# Interface edits in a nanobody against Nonlabens orotate phosphoribosyltransferase

The nanobody covered a largely hydrophobic, methionine-rich surface of orotate phosphoribosyltransferase from Nonlabens, formed by a helical stretch and the loops beside it. All structures and outcomes below were computed, and remain plausible predictions that no measurement has checked.

Target sequence: MNLESRVVNTQKSPEELYNFLTQVENFKQLLPEDAKFELLGDDKFLFGLKGMPEIKLGLKDSIKFTKVILGSLGDKMQFTLTCSIEQLATGSQAQLVFNGDFNAVMAMMIKGPINKFLEQLATGIEKL

Starting nanobody sequence: EVQLQASGGGLVQPGGSLRLSCAASGITVGSVAMSWYRQAPGKQREVVATIFIDGSLYYQDSVEGRFTISRDMAKNTVYLQMNSLKPEDTAVYFCNALDRERQFAEYWGQGTQVTVSS

The predicted pose of the binder on its target:
């Protein structure tokens, strides 16, 4: 299962956006005000999405200043969330990609909530 | 303990009908996604039909229009009405529950054989 956000532009430079996304506490700013968010330490956090169980993510890998990769920390839902960053004349261009292996029924259940999540993150990045 | 008991299989002629039943205990069929899967000899198990918590439905293309999944909340039972049966529908049919709220915990029933042959 592979889901992509729309491509967005931000005023942040590639370095600024990369540094923002690698400090995982900053993801609270990209989530709804009433969303559950809790730091778990050492680049890990949990959050709530409507229609999903609680999700735990951690910083898994990164490439300065072009890529930030978060990975799931659970057994049942194994996926990555990748932000790709490109230099523009002013600011940066970014796209989020959700990638994971799920059975067909699970994929049908999560597609809607995950697409909303990706749109929300993309919109949040656009407004930085 | 979650238990799913599938029944209603049998031998039918092409064009015939069968109704499968999946009686659940240890879960509520309205609180989880309920699916029918099938497995033909030498093939991978595949999803045939799903009824989701909100009542929305999924059907595999090969069975849409012929099969109907439904649930009875009072009996805690899920049904698969199979009409216009074809030899290609010959398989062992399995009931499945997928609980999103329990980190996508998955439960399987025993299979019931469906054979479509003249």
């Amino acid at each position: 299962m592979n889901l992509e956000s729309r491509v967005v532009n931000t005023q942040k430079s590639p370095e600024e956006l990369y540094n923002f996304l690698t400090q995982v506490e900053n993801f609270k700013q990209l989530l709804p005000e009433d969303a559950k968010f809790e730091l778990l330490g050492d680049d890990k956090f949990l959050f709530g999405l409507k229609g999903m169980p609680e999700i735990k993510l951690g910083l898994k890998d990164s490439i300065k200043f072009t890529k930030v990769i978060l990975g799931s920390l659970g057994d049942k839902m194994q996926f990555t969330l990748t932000c790709s960053i490109e230099q523009l004349a002013t600011g940066s261009q970014a796209q989020l990609v959700f990638n994971g292996d799920f059975n067909a029924v699970m994929a049908m259940m999560i597609k809607g909530p995950i697409n909303k999540f990706l749109e929300q993150l993309a919109t949040g990045i656009e407004k930085l | 303990e979650v238990q799913l008991q599938a029944s209603g299989g049998g031998l039918v002629q092409p064009g015939g009908s069968l109704r499968l039943s999946c009686a659940a205990s240890g879960i509520t069929v309205g609180s989880v996604a309920m699916s029918w899967y099938r497995q033909a000899p030498g093939k991978q198990r595949e999803v045939v039909a799903t009824i989701f918590i909100d009542g929305s439905l999924y059907y595999q293309d090969s069975v849409e229009g012929r099969f109907t999944i439904s649930r009875d909340m009072a009996k805690n039972t899920v049904y698969l009405q199979m009409n216009s049966l074809k030899p290609e529908d010959t398989a062992v049919y399995f009931c499945n529950a997928l609980d999103r709220e329990r980190q996508f915990a998955e439960y399987w029933g025993q299979g019931t054989q469906v054979t479509v042959s003249s």

Residues were numbered sequentially along each chain, without an antibody numbering scheme. On the target, the helical part of the site included V105, M106, M108, M109 and I110, while the loops supplied G51 to E54, K76, M77, F102 and N103. All edits were made in the binder. Each mutant was built on and compared with the template, the best design at that point, initially the starting nanobody.

## The binder's loops and the target helix

Computationally, the binder carrying F104M bound unfavorably compared with the template. In CDR3, F104 had rested against target P53, M77, M106 and I110, whereas the mutant could not be placed reliably. Methionine kept the hydrophobic character, but its flexible chain may have filled this space less well.

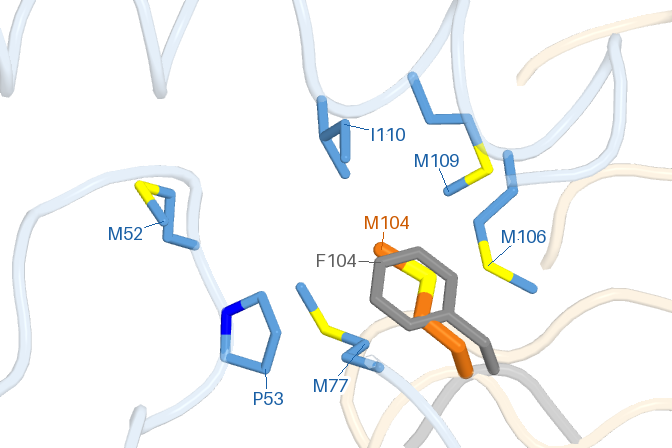
F104M near target P53, M77, M106 and I110, with the old side chain in gray, the new one in orange and target residues in blue. Throughout, dashed lines are the polar contacts of just the one model drawn; only those that persist from model to model count as bonds in the text.

Versus the template, the Y58H/Q103L/F104G mutant was predicted to be much the weaker binder. Y58 in CDR2 had lain against target M108, and Q103 in CDR3 had grazed target P53, E54 and K76. No dependable arrangement emerged. Losing the F104 ring plausibly left a cavity, although that edit was not isolated.

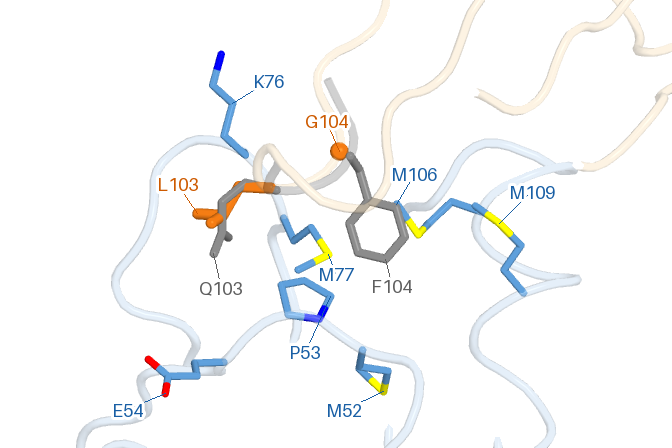
F104G and Q103L near target P53, E54, K76, M77 and M106.

Carrying F52W, R100L and F104L, the nanobody was expected to bind far more weakly than the template. F52 in CDR2 had covered target M108 and M109, while R100 in CDR3 had hydrogen-bonded to the target G51 backbone and touched target P53 and M109. Leucine could not supply that bond and tryptophan may have crowded the helix, but the mutant's position was too uncertain to tell.

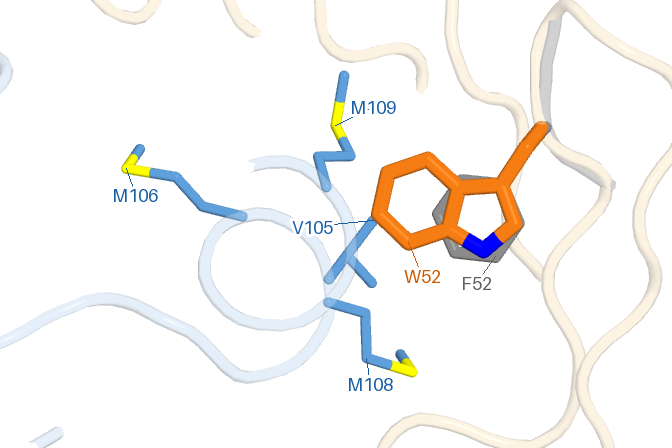
F52W, overlaid on the template's pose, near target V105, M106, M108 and M109.

After S35R, L98F and R100T, the complex was predicted to form far less readily. L98 in CDR3 had nestled among target V105, M106 and M109, with S35 in CDR1 just reaching target V105. The mutant lacked a reliable placement. A long charged chain and a ring may have been too bulky here, and threonine was probably too short to replace the arginine.

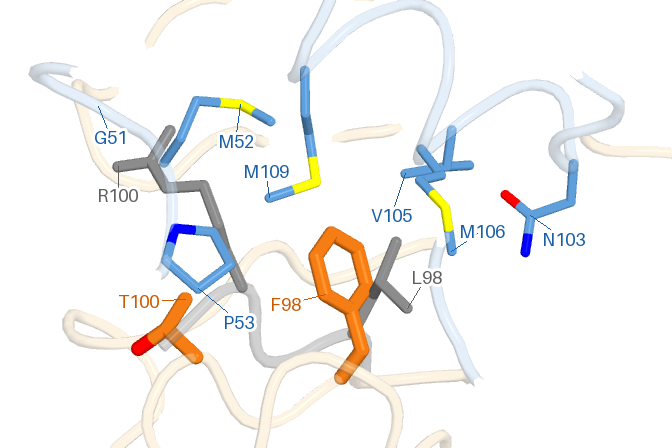
L98F and R100T, overlaid on the template's pose, near target G51, V105, M106 and M109.

Q103L alone was flagged by the prediction as looser than the template. Leucine kept faint contacts with target P53 and K76 and lost the one with target E54, apparently giving up a polar group for little burial.

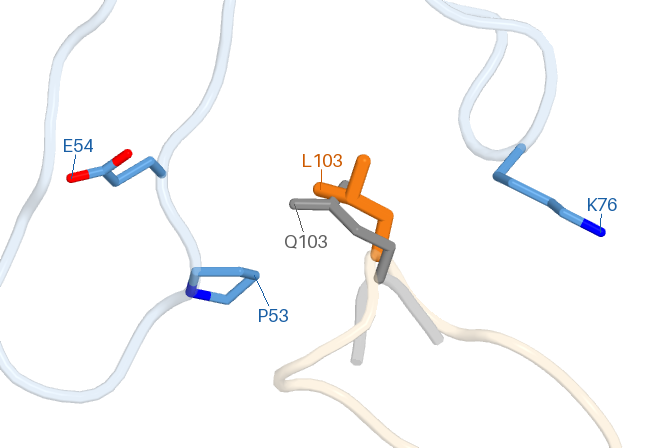
Q103L near target P53, E54 and K76.

When A33K and L98G were introduced, the modelled complex was far weaker. A33 in CDR1 had sat against target M109, which L98 also touched. The new contacts could not be established, but a charge beside this methionine and a gap in place of the leucine both seemed ill suited to a nonpolar helix face.

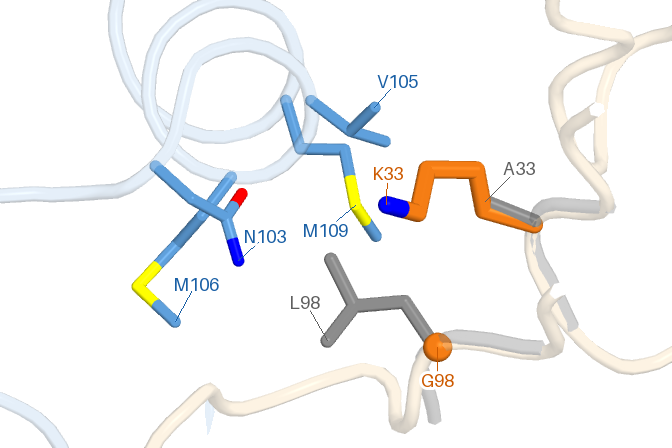
L98G and A33K, overlaid on the template's pose, near target V105, M106 and M109.

Computationally, the binder carrying T50N, Y58L and Q103Y bound very unfavorably compared with the template. T50 in CDR2 had brushed target V105, Y58 had covered target M108, and Q103 had skimmed the target loops. With scattered edits and no trustworthy structure, the cause remained unresolved.

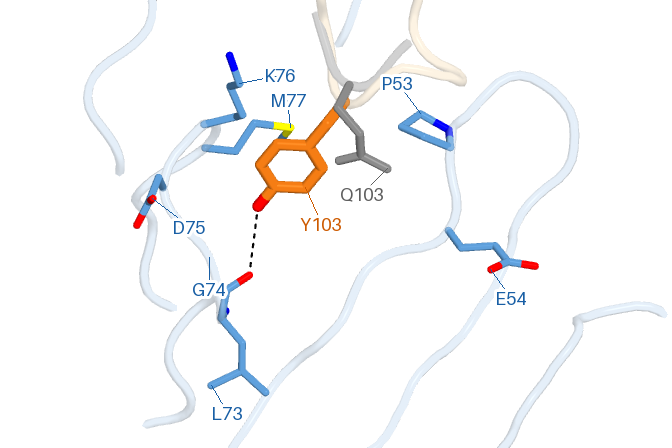
Q103Y near target P53, E54, K76 and M77.

Versus the template, the I53P mutant was predicted to be about as good a binder. Neither residue at this CDR2 position touched the target consistently, which may explain the tolerance. The starting nanobody remained the template.

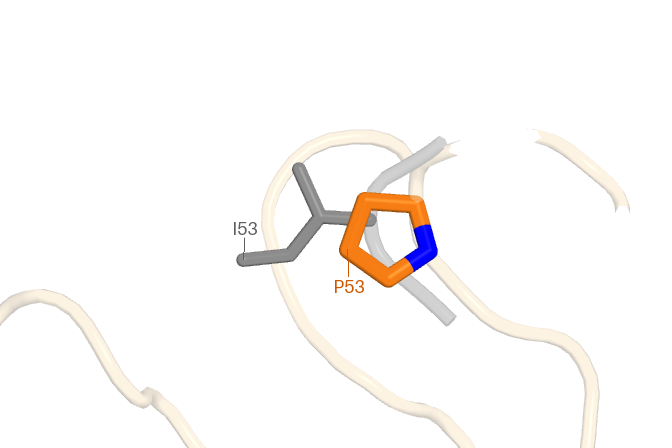
I53P, with no target residue close enough to be drawn.

## CDR3, CDR2 and the loops beside the helix

Carrying R100L, E101M and Q103L, the nanobody was expected to bind more strongly than the template, and all three edits were carried forward. L100 lost the hydrogen bond to target G51 but stayed against target P53 and M109. M101 reached target M52 and P53, where glutamate had made no lasting contact, and L103 settled onto target P53. Meanwhile, F104 exchanged target P53 for target F102, and binder E106 lost its hydrogen bond to target N103.

Broader hydrophobic coverage of the loop apparently outweighed the lost bonds. Because Q103L alone had been unfavorable, its effect may have depended on its neighbors, or they may have compensated for it.

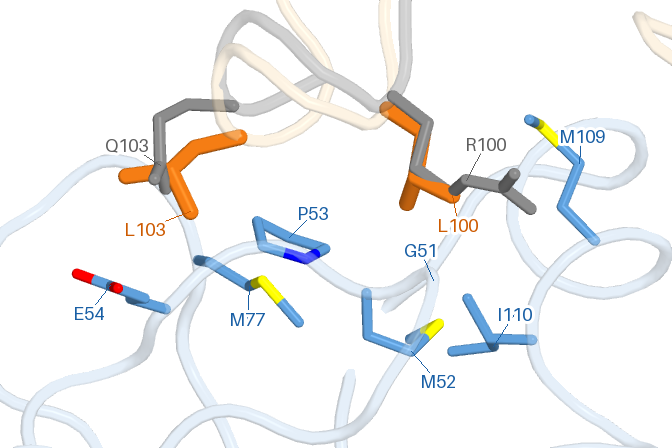
R100L and Q103L near target G51, M52, P53 and M109.

After I53P and A105E, the complex was predicted to form more readily, and both edits entered the template. Neither original residue had engaged the target steadily. Binder P53 now grazed target M109, and E105 in CDR3 just reached target K76. Charge attraction was a plausible contributor, since I53P had been neutral earlier, but A105E was not tested alone.

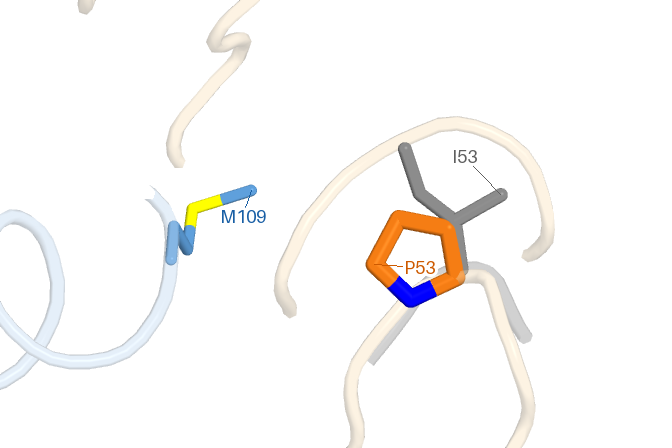
I53P near target M109.

F104L was flagged by the prediction as tighter than the template and was retained. Leucine kept the ring's contacts with target M77, F102, M106 and I110, while binder E106 regained its hydrogen bond to target N103 and leaned on target M106. The compact, branched side chain may have let the remodelled CDR3 seat better. The same edit had appeared in a much poorer mutant alongside F52W and R100L, showing how little a combination could reveal about one member.

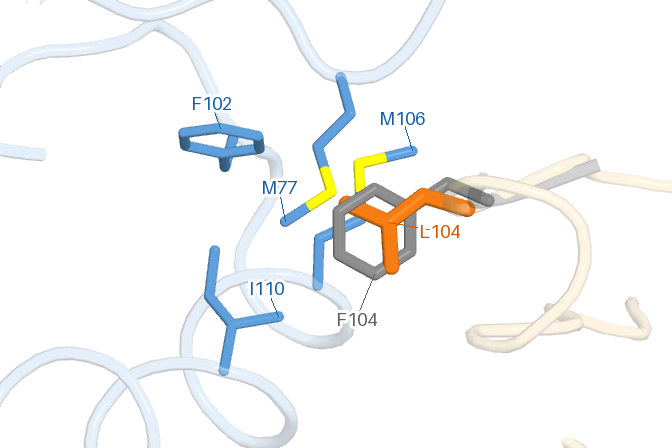
F104L near target M77, F102, M106 and I110.

When L98V, R102S and L104N were introduced, the modelled complex was far weaker. V98 retained the leucine's partners, but N104 touched only target M106, and S102 lost a marginal contact with target K76. Binder Y37 replaced binder V47 against target V105, L100 shifted from target M52 to target M106 and I110, and binder P53 left target M109. A polar amide in the hydrophobic pocket was a likely, though not isolated, cause.

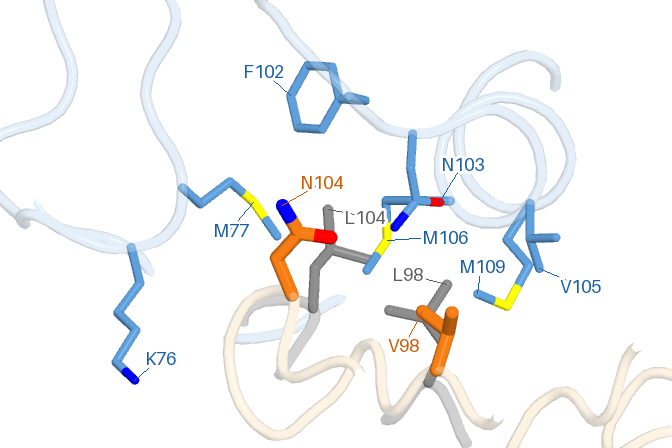
L104N and L98V near target M77, F102, V105, M106 and M109.

Computationally, the binder carrying L100K, L103Q and E105A bound very unfavorably compared with the template. In that template, L103 lay against target P53, K76 and M77, and E105 formed a salt bridge with target K76. K100 and Q103 gained hydrogen bonds to the backbones of target G51 and E54, respectively. However, K100 lost target P53, Q103 lost target K76 and M77, and alanine abolished the salt bridge. The new bonds seemingly did not repay the lost packing and charge pairing.

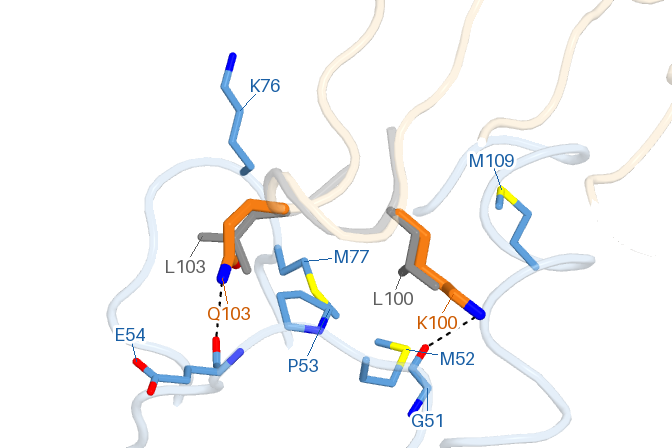
L100K and L103Q near target G51, P53, E54, K76 and M77.

## The center and rim of the interface

Versus the template, the S35Y/L98M/L100Y mutant was predicted to be much the weaker binder. S35 and L98 had faced the helix, and L100 had spanned target M52, P53 and M109. The mutant could not be positioned with confidence, perhaps because the tyrosines needed more room than was available.

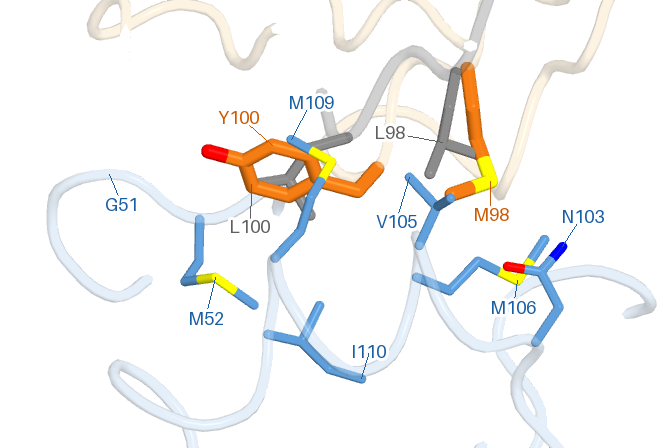
L100Y and L98M, overlaid on the template's pose, near target M52, V105, M106 and M109.

Carrying T50G and L103R, the nanobody was expected to bind far more weakly than the template. Its placement was uncertain. Glycine removed the side chain that had brushed target V105, and arginine replaced a hydrophobic contact with a charge that target K76 may have repelled.

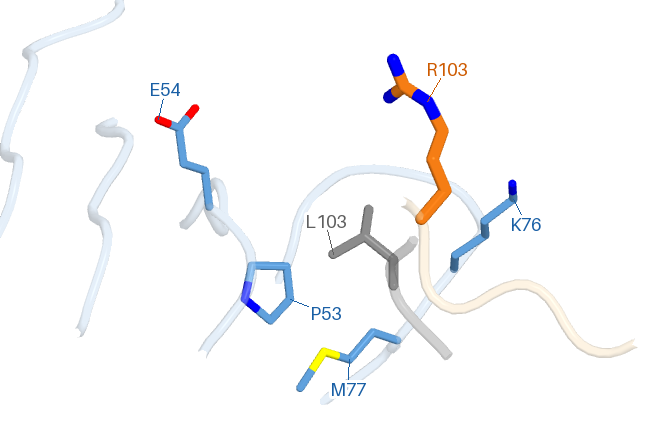
L103R, overlaid on the template's pose, near target P53, E54, K76 and M77.

After R102T, the complex was predicted to form less readily. Both side chains at this CDR3 position made only glancing contact with target K76, so the contacts did not explain the loss.

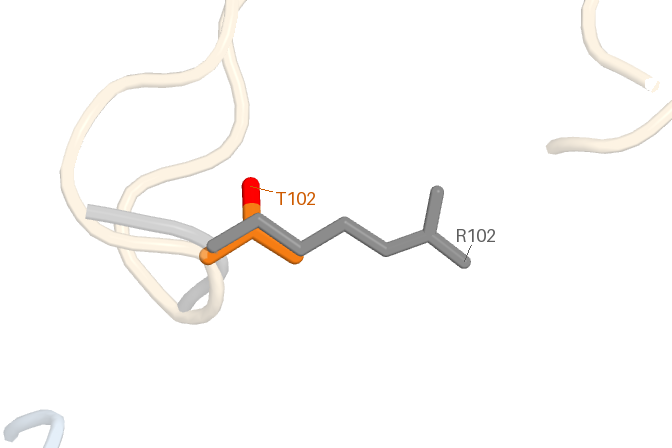
R102T, with no target residue close enough to be drawn.

The P53V/Y58D mutant was flagged by the prediction as about indistinguishable from the template and was not adopted. V53 no longer held target M109 and binder E106 lost its contact with target M106, while D58 still touched target M108. These CDR2 positions appeared fairly tolerant, although offsetting effects could not be excluded.

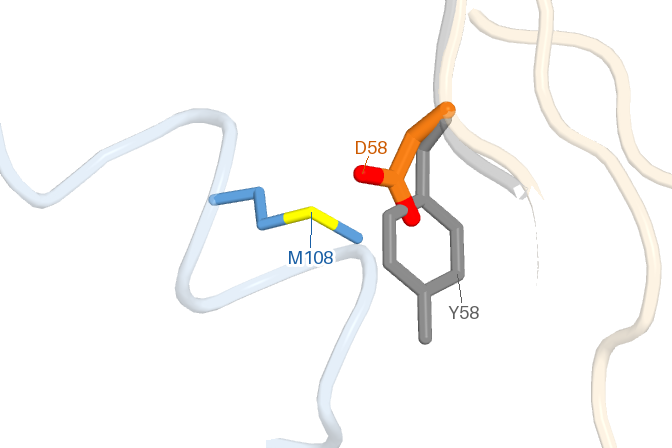
Y58D near target M108.

## The whole interface

The best design was the template established by the single F104L edit. It carried I53P, R100L, E101M, Q103L, F104L and A105E, had a confidently modelled interface, and was predicted to bind far better than the starting nanobody.

Final nanobody sequence: EVQLQASGGGLVQPGGSLRLSCAASGITVGSVAMSWYRQAPGKQREVVATIFPDGSLYYQDSVEGRFTISRDMAKNTVYLQMNSLKPEDTAVYFCNALDLMRLLEEYWGQGTQVTVSS

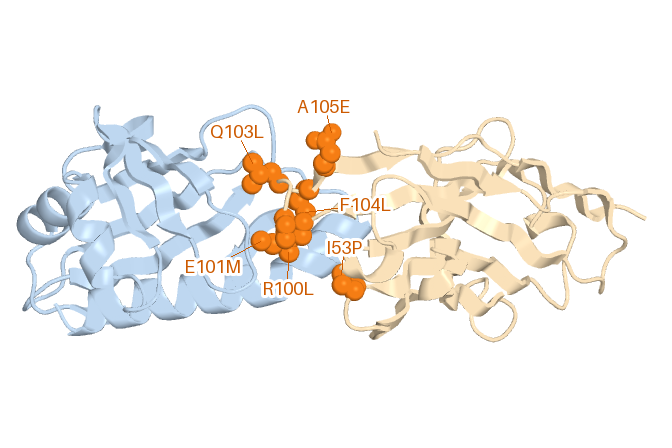
The final complex, with the target in pale blue, the binder in pale orange and side chains that differ from the start as orange spheres.

The predictions favored a continuous hydrophobic face of moderately sized side chains. Against the target helix, this meant a small A33, aliphatic V47 and L98, and aromatic F52. Over the target loops, it meant L100, M101 and L103 together, with L104 among target M77, F102, M106 and I110. Polar contacts were favored at the edge, where binder E105 paired with target K76 and binder E106 with target N103. Arginine was preferred to threonine at binder position 102, while positions 53 and 58 allowed some variation.

The predictions disfavored methionine at binder position 104, along with combinations that added bulk or charge at 33, 35 or 52, replaced T50 or L98, put glycine or asparagine at 104, or returned polar side chains to 100 and 103. Those combinations gave warnings about groups of edits and did not establish the cost of each one.